Researcher: The target is the ribosomal silencing factor RsfS from Bacillota: MDPNVLKDEIVKILENKNGGDISVIDLANKSGIADFFVIATGKNPSHVKALAEAIEDKLAELNIDLIRSEGKNDARWIVLDYSYVIVHIFNAETRDFYCLETLWKER

The starting minibinder is: SNEALEEDMQRFAYLARRMLRKIREVKEQVEENPGDEELREKLEQYIEYFKLFVEYMFEEFGDEEVYEYFMSKLEEIQ

Predicted complex (target, then binder):
């Protein structure tokens, strides 16, 4: 699947589930770890997990394999690795503390 | 808490290992295509971002063992 199509599907899912502060970082000329990071905030532990589950459920329907996930039981920071796109779902406190997107945006 | 910080370190460590895998892949491409300056520039850029990321991890967690582990792995590639 085209990385742009995958990124757009993930953003759409996050919007439909009321994910907060959805941010897309284009990595093409930076780290090369992936083509995109997609970052969103969940309001509470249940919402963080629900956002991750919605992505997994929809992408599984589209036969898009999850390479690996980290932190699914944590509800503070869940990482979903879809190869070309890596999704980060944070609670607000953890997102603000690490400021992950500033590491790549302000180069 | 210490448990939350260890879990967060695991996410950072996963991302760092992902970056190293990509650096190894591009290094192989450079070796197979020695005249391709764009590949060499890409490799240098990926290494720079990896170093910044590992330095950021050290600033956040203060774990010298993790820092030295990743920097040693990068040296093995170079």
């Amino acid at each position: 699947m085209d990385p742009n199509v995958l990124k757009d599907e993930i953003v759409k899912i996050l919007e439909n589930k009321n994910g907060g502060d959805i941010s897309v970082i284009d990595l093409a000329n930076k780290s090369g770890i992936a083509d995109f990071f997609v970052i969103a905030t969940g309001k509470n532990p249940s919402h963080v997990k629900a956002l991750a589950e919605a992505i997994e459920d929809k992408l599984a329907e589209l036969n898009i394999d999850l390479i690996r996930s980290e932190g699914k039981n944590d509800a503070r920071w869940i990482v979903l690795d879809y190869s070309y796109v890596i999704v980060h779902i944070f609670n607000a406190e953890t997102r603000d503390f690490y400021c992950l997107e500033t590491l790549w945006k302000e180069r | 808490s210490n448990e939350a910080l260890e879990e967060d370190m695991q996410r950072f460590a996963y991302l760092a290992r992902r970056m190293l895998r990509k650096i190894r892949e591009v290094k192989e491409q450079v070796e197979e295509n020695p005249g391709d300056e764009e590949l060499r520039e890409k490799l240098e850029q990926y290494i720079e971002y990896f170093k910044l990321f590992v330095e950021y991890m050290f600033e956040e967690f203060g774990d010298e063992e993790v820092y030295e582990y990743f920097m040693s792995k990068l040296e093995e590639i170079q």

Modeller: All structures and outcomes here are computed, so experiments might show something different.

Researcher: What does p.Asp8Lys/p.Arg11Gln/p.Gln45Lys/p.Tyr46Met do to the binder?

Modeller: It is predicted to impair binding, so the starting design remains our reference. The binder's Asp8 and Arg11 lose their salt bridges to the target's Arg76 and Asp74, while Lys45 gives up a hydrogen bond to the target's Asn29 backbone. These lost polar links may contribute, but their effects cannot be separated.

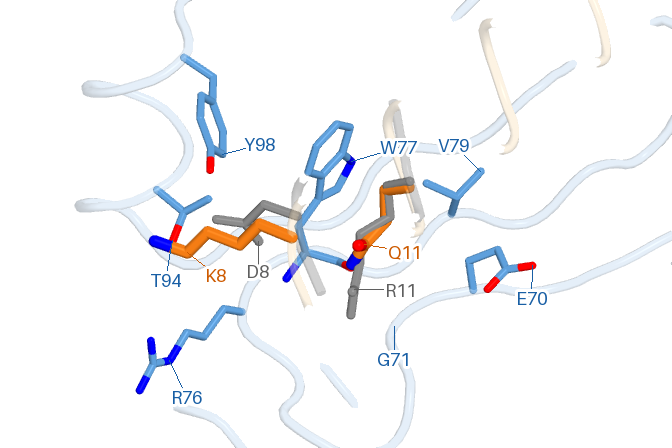
The p.Asp8Lys/p.Arg11Gln sites near the target's Arg76, Trp77 and Tyr98, with old side chains gray, new ones orange and target residues blue. Only one of the repeated predictions is pictured each time, with dashes for its possible hydrogen bonds; a bond that most other predictions lack is treated as absent in the text.

Researcher: Does p.Phe12Trp/p.Tyr46Asn outperform the reference?

Modeller: No, they are predicted to perform alike, and the reference stays. The binder's larger Trp12 adds contact with the target's Leu100 and Leu103, while Asn46 largely leaves the target's Lys30–Gly32 loop. A gain may offset a loss.

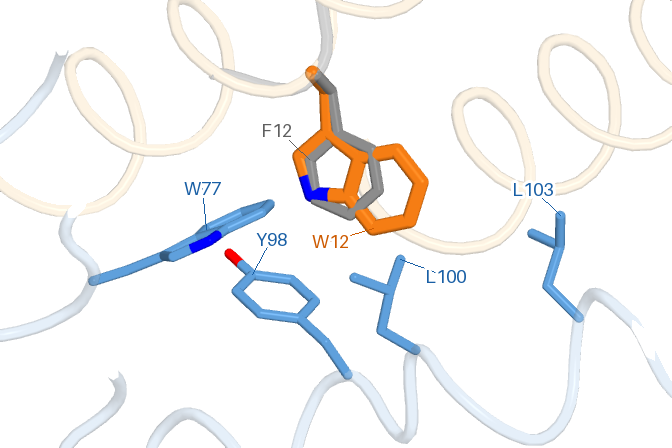
The p.Phe12Trp site with the target's Trp77, Tyr98, Leu100 and Leu103.

Researcher: Would you keep p.Asp8Glu/p.Lys22Met/p.Glu60Leu or drop it?

Modeller: Drop it; predicted binding suffers badly. The binder's Asp8 and Glu60 met the target's Tyr98, and its Lys22 met the target's Gly32. The mutant cannot be placed reliably, so there are no new contacts to explain the decline.

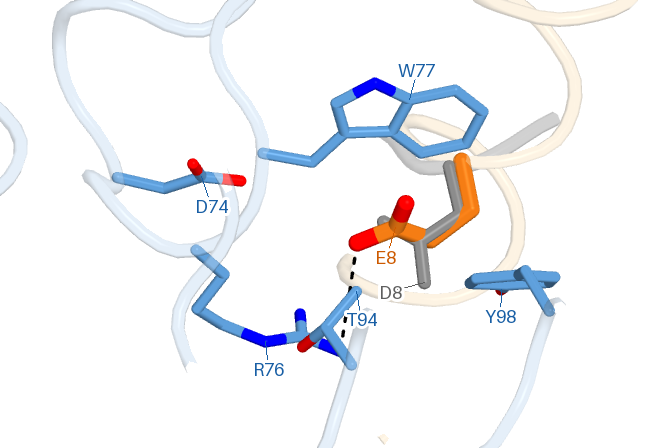
The p.Asp8Glu site with the target's Arg76, Trp77 and Tyr98.

Researcher: How does p.Leu52Ala/p.Glu60Lys affect binding?

Modeller: It enhances predicted binding and becomes the reference. Where the binder's Glu60 only leaned on the target's Tyr98, Lys60 also lies against Phe97 and hydrogen-bonds to its backbone. That plausibly suits lysine's long, amine-tipped chain, though the binder's Ala52 arrives too, shedding most contact with the target's Arg107.

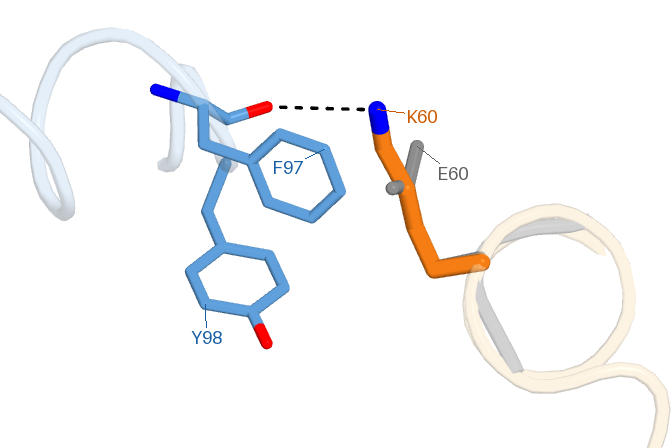
The p.Glu60Lys site with the target's Phe97 and Tyr98.

Researcher: Does p.Leu5Arg/p.Arg11Ala/p.Tyr56Leu beat that reference?

Modeller: Yes, it is predicted to, and it takes over. The binder's Ala11 surrenders the salt bridge to the target's Asp74 but still touches Trp77. Meanwhile the binder's Glu7 gains hydrogen bonds to the target's Asn73, perhaps because removing arginine makes room. In the binder's second helix, Leu56 meets the target's Leu100 but loses tyrosine's hydrogen bond to the Tyr98 backbone. The binder's Arg5 finds no lasting partner.

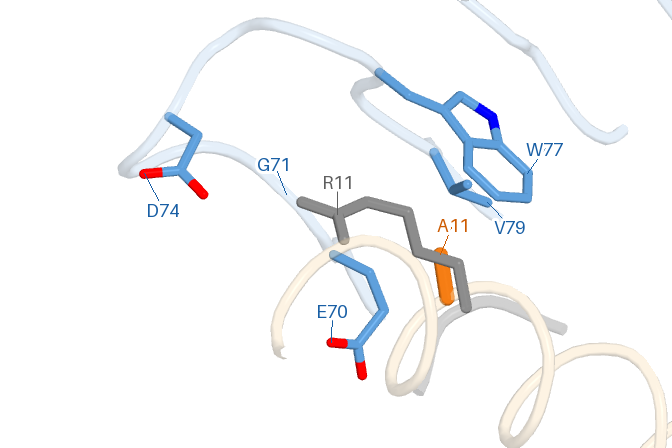
The p.Arg11Ala site with the target's Asp74, Trp77 and Val79.

Researcher: Keep or drop p.Ala4Arg/p.Glu7Arg/p.Ala11Leu/p.Phe61Tyr?

Modeller: Drop it; modelled binding is far worse. The binder's Arg7 pairs with the target's Asp74 but forfeits glutamate's hydrogen bonds to that loop, and its Arg4 brings positive charge beside the target's Arg76. The binder's Leu11 adds contact with the target's Glu70 and Val79, and its Tyr61 hydrogen-bonds to the target's Tyr98, without rescuing the mutant.

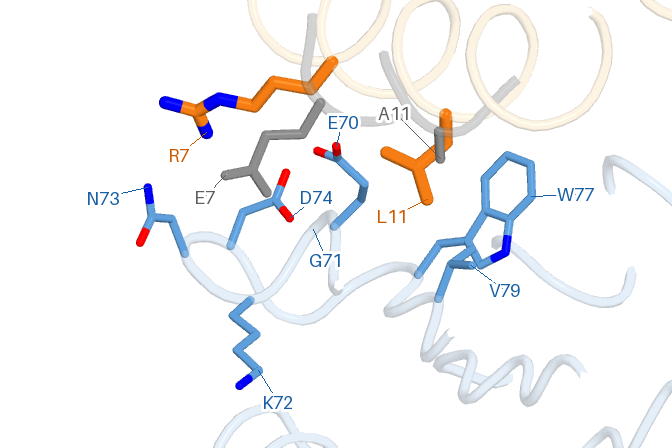
The p.Glu7Arg/p.Ala11Leu sites with the target's Glu70, Asn73, Asp74 and Trp77.

Researcher: What does p.Glu3Asp/p.Arg18Lys/p.Gln45Thr/p.Phe61Leu do?

Modeller: It enhances computed binding and becomes the reference. The binder's Lys18 keeps the salt bridge to the target's Asp81, trading arginine's backbone hydrogen bonds for contact with Ile86. The binder's Thr45 and Leu61 still touch the target's Lys30 and Tyr98, respectively, and its Asp3 has no stable contact. The binder's Ala4 backbone now bonds to the target's Arg76, and its Arg5 reaches the target's Phe97. No single mutation can claim the gain.

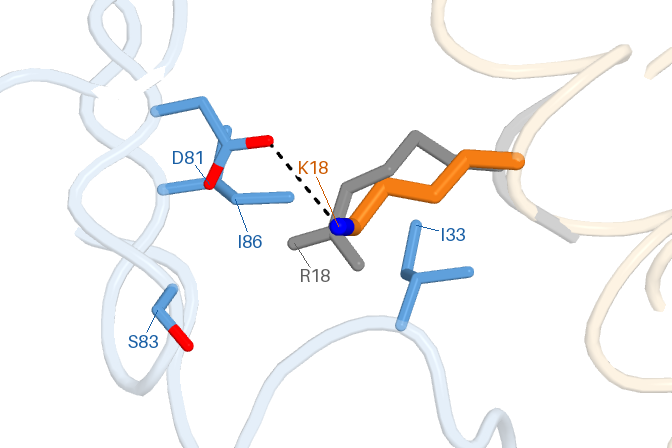
The p.Arg18Lys site with the target's Ile33, Asp81 and Ile86.

Researcher: Is p.Tyr49Phe/p.Leu61Ala better than the reference?

Modeller: No, their predictions are similar, so nothing is carried forward. The binder's Phe49 retains contact with the target's Lys30, Trp104 and Arg107, suggesting the hydroxyl is dispensable. Its Ala61 lets go of the target's Tyr98 at no evident cost.

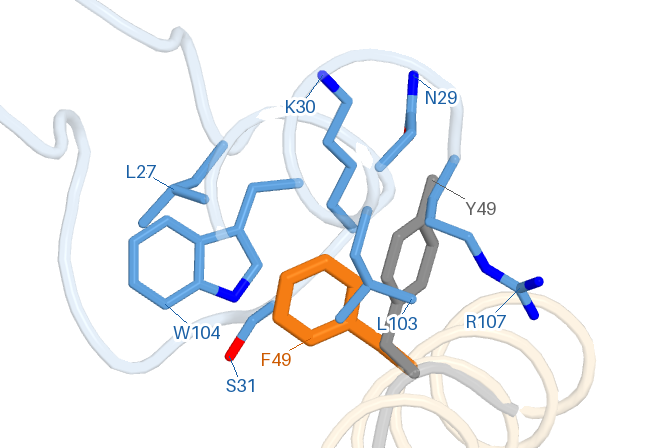
The p.Tyr49Phe site with the target's Lys30, Trp104 and Arg107.

Researcher: Would you keep p.Ala4Glu/p.Ala11Trp/p.Tyr49Glu/p.Lys60Phe?

Modeller: No; predicted binding drops sharply. The binder's Glu4 and Glu49 form salt bridges to the target's Arg76 and Arg107. However, the binder loses its ring at 49 and its hydrogen bond from 60 to the target's Phe97. Its bulky Trp11 may also crowd the target's Ser69 and Glu70.

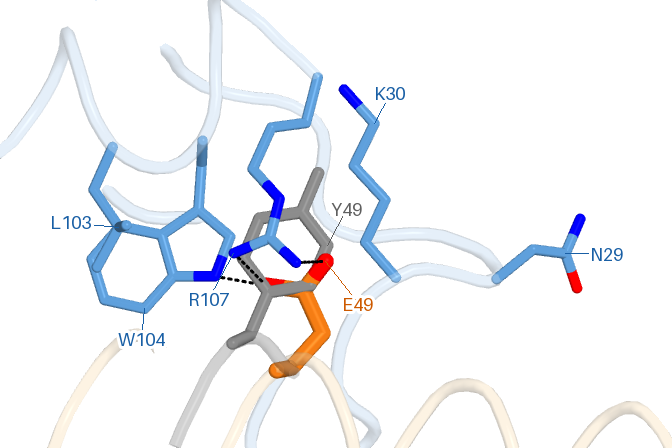
The p.Tyr49Glu site with the target's Lys30, Trp104 and Arg107.

Researcher: What is the effect of p.Arg5Leu/p.Glu7Ser/p.Gln10Arg?

Modeller: Predicted binding is essentially unchanged, and the reference stands. The binder's Ser7 makes a hydrogen bond to the target's Asp74, which may compensate for losing glutamate's wider network. Its Leu5 gives up the target's Phe97 but removes a positive charge near Arg76. Binder position 10 only grazes the target either way.

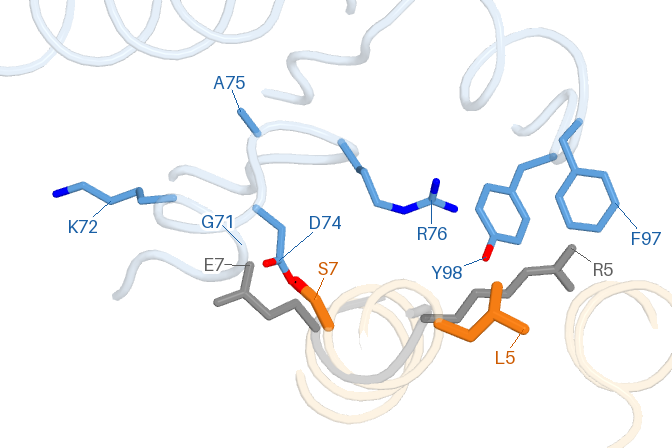
The p.Arg5Leu/p.Glu7Ser sites with the target's Asp74, Arg76 and Phe97.

Researcher: Does p.Asp8Gln/p.Ala11Leu/p.Lys18Glu/p.Glu48Asp outperform the reference?

Modeller: No, it is predicted to underperform badly. Binder positions 8, 18 and 48 lose their salt bridges to the target's Arg76, Asp81 and Arg107, through a neutralized charge, a reversed charge and a shorter reach. Position 11 is also enlarged again, so the blame cannot be assigned.

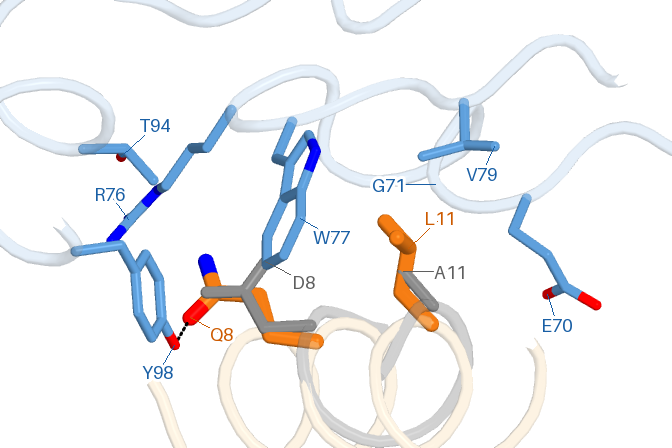
The p.Asp8Gln/p.Ala11Leu sites with the target's Arg76, Trp77, Val79 and Tyr98.

Researcher: Is p.Ala4Arg/p.Leu15Tyr/p.Met19Ala/p.Leu56His worth keeping?

Modeller: No; modelled binding suffers greatly. The binder's Tyr15 leaves the target's Trp77 for Ile33 and Val79, and its Ala19 cannot reach the target's Trp104, possibly disrupting a hydrophobic fit. The binder's Arg4 again faces the target's Arg76, while its His56 gains a hydrogen bond to the target's Tyr98 backbone.

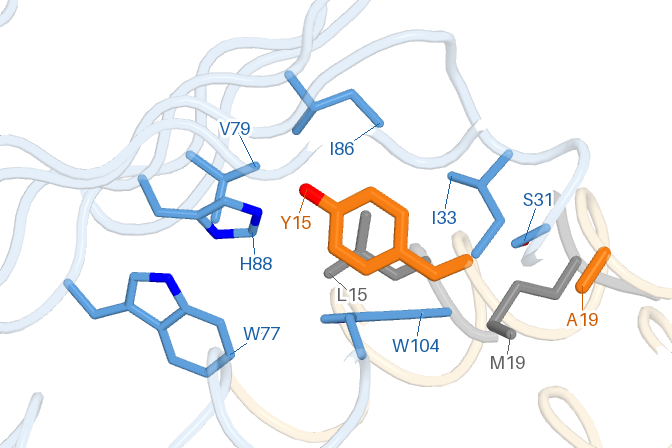
The p.Leu15Tyr/p.Met19Ala sites with the target's Ile33, Trp77, Ile86 and Trp104.

Researcher: What does p.Glu7Leu/p.Leu15Asn/p.Arg17Tyr/p.Lys22Glu do to binding?

Modeller: It severely impairs predicted binding. The binder's Leu7 side chain cannot hydrogen-bond to the target's Asn73–Asp74 loop. Its small, polar Asn15 only skims the nonpolar surface where leucine met the target's Trp77 and Ile86. Both are plausible costs. The binder's Tyr17 has no firm contact, and its Glu22 keeps the same neighbors.

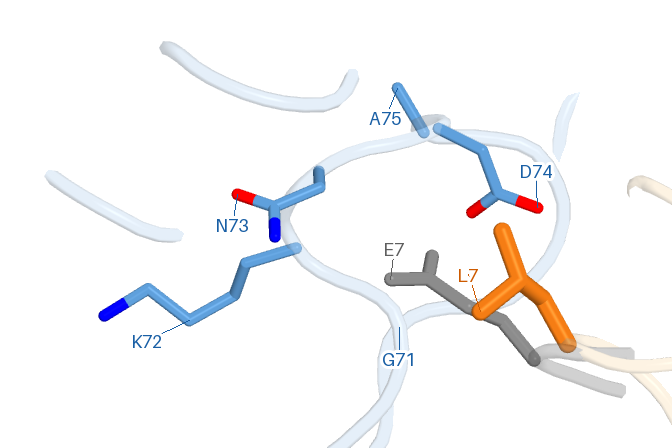
The p.Glu7Leu site with the target's Gly71, Asn73 and Asp74.

Researcher: Does p.Asp8Tyr/p.Tyr49Arg/p.Lys60Glu do better than the reference?

Modeller: No, it is predicted to do far worse. The binder's Tyr8 loses the salt bridge to the target's Arg76, and its Arg49 sits near the target's like-charged Arg107 despite new backbone hydrogen bonds. The binder's Glu60 abandons the target's Phe97, pairing with Arg95 but also approaching acidic Asp96.

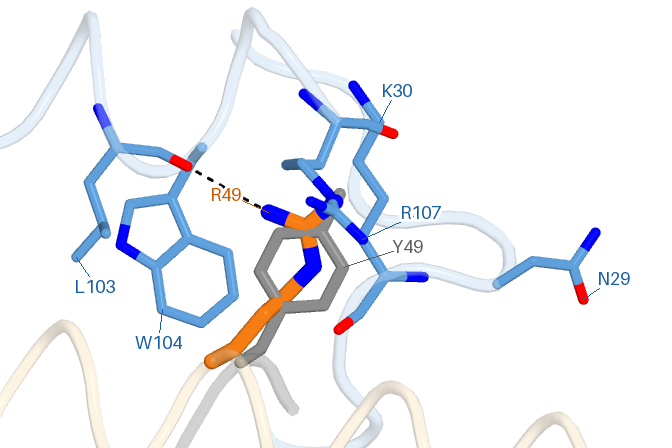
The p.Tyr49Arg site with the target's Lys30, Trp104 and Arg107.

Researcher: Keep or drop p.Glu7Leu/p.Phe12Thr/p.Tyr14Arg?

Modeller: Drop it; computed binding falls steeply and the binder sits differently, with all three positions now against the target's Leu103, Trp104 or Arg107. The hydrogen bonds from the binder's Glu7 and Tyr14 to the target's Asn73 and Asp81 disappear, and may have helped orient the helix.

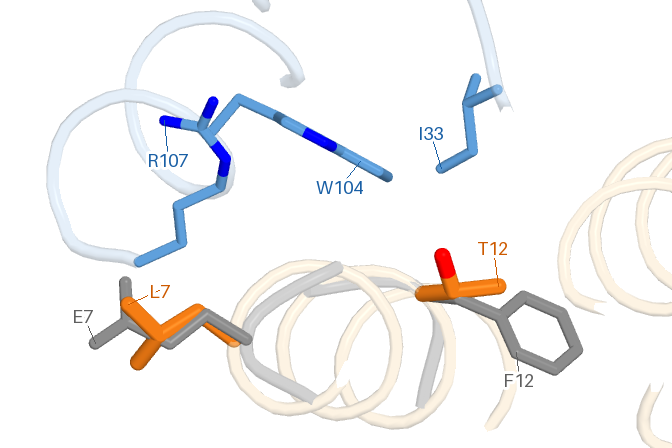
The p.Glu7Leu/p.Phe12Thr sites near the target's Trp104 and Arg107, with the old binder laid onto the new pose.

Researcher: What does p.Asp8Glu/p.Met57Glu do?

Modeller: It leaves predicted binding about the same, so the reference stays. The binder's Glu8 preserves aspartate's links to the target's Arg76, Trp77 and Tyr98, while its Glu57 loses contact with that tyrosine. This suggests p.Asp8Glu alone does not explain the earlier unplaceable mutant, although the background differs.

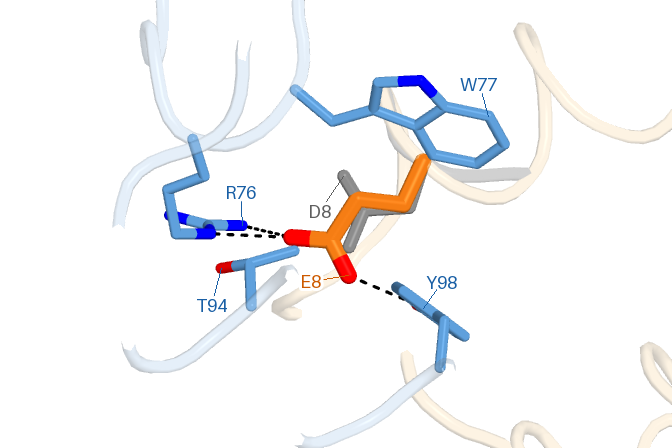
The p.Asp8Glu site with the target's Arg76, Trp77 and Tyr98.

Researcher: Which design is best overall?

Modeller: The one combining p.Leu52Ala/p.Glu60Lys, p.Leu5Arg/p.Arg11Ala/p.Tyr56Leu and p.Glu3Asp/p.Arg18Lys/p.Gln45Thr/p.Phe61Leu. It is predicted to bind far better than the start, with a confidently modelled interface.

Its sequence is: SNDAREEDMQAFAYLARKMLRKIREVKEQVEENPGDEELREKLETYIEYFKAFVELMFEKLGDEEVYEYFMSKLEEIQ

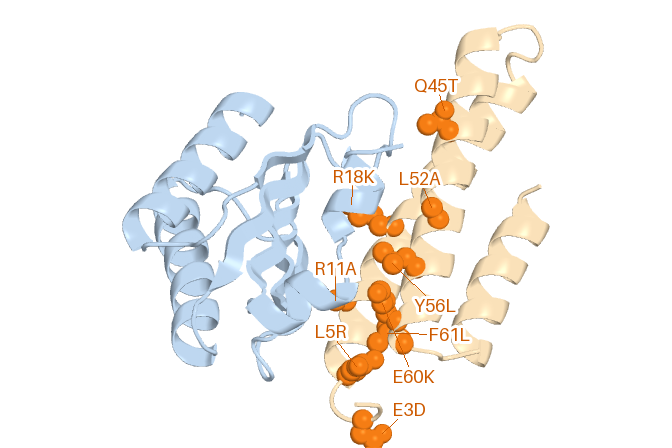
The final complex, with the target pale blue, the binder pale orange and side chains that differ from the start as orange spheres.

Researcher: What does this target want from a binder?

Modeller: Because the mutations come in groups, these are inferences. On the binder's first helix, the predictions favor glutamate or serine at 7 to hydrogen-bond with the target's Asp74 loop, an acid at 8 for the target's Arg76, and a small residue at 11 against its Trp77. They favor Tyr14 and Lys18 facing the target's Asp81, with Leu15 and Met19 covering its hydrophobic Trp77, Ile86, Ile33 and Trp104.

On the second helix, they favor Glu48 for the target's Arg107, an aromatic ring at 49 against its Trp104, and Lys60 for its Phe97 backbone. Binder positions 46, 57 and 61 appear more forgiving.

The predictions disfavor arginine at 4, bulk at 11, losing the charge pairs at 8 and 18, polar residues at 15 and charged ones at 49. New salt bridges alone do not assure better predicted binding.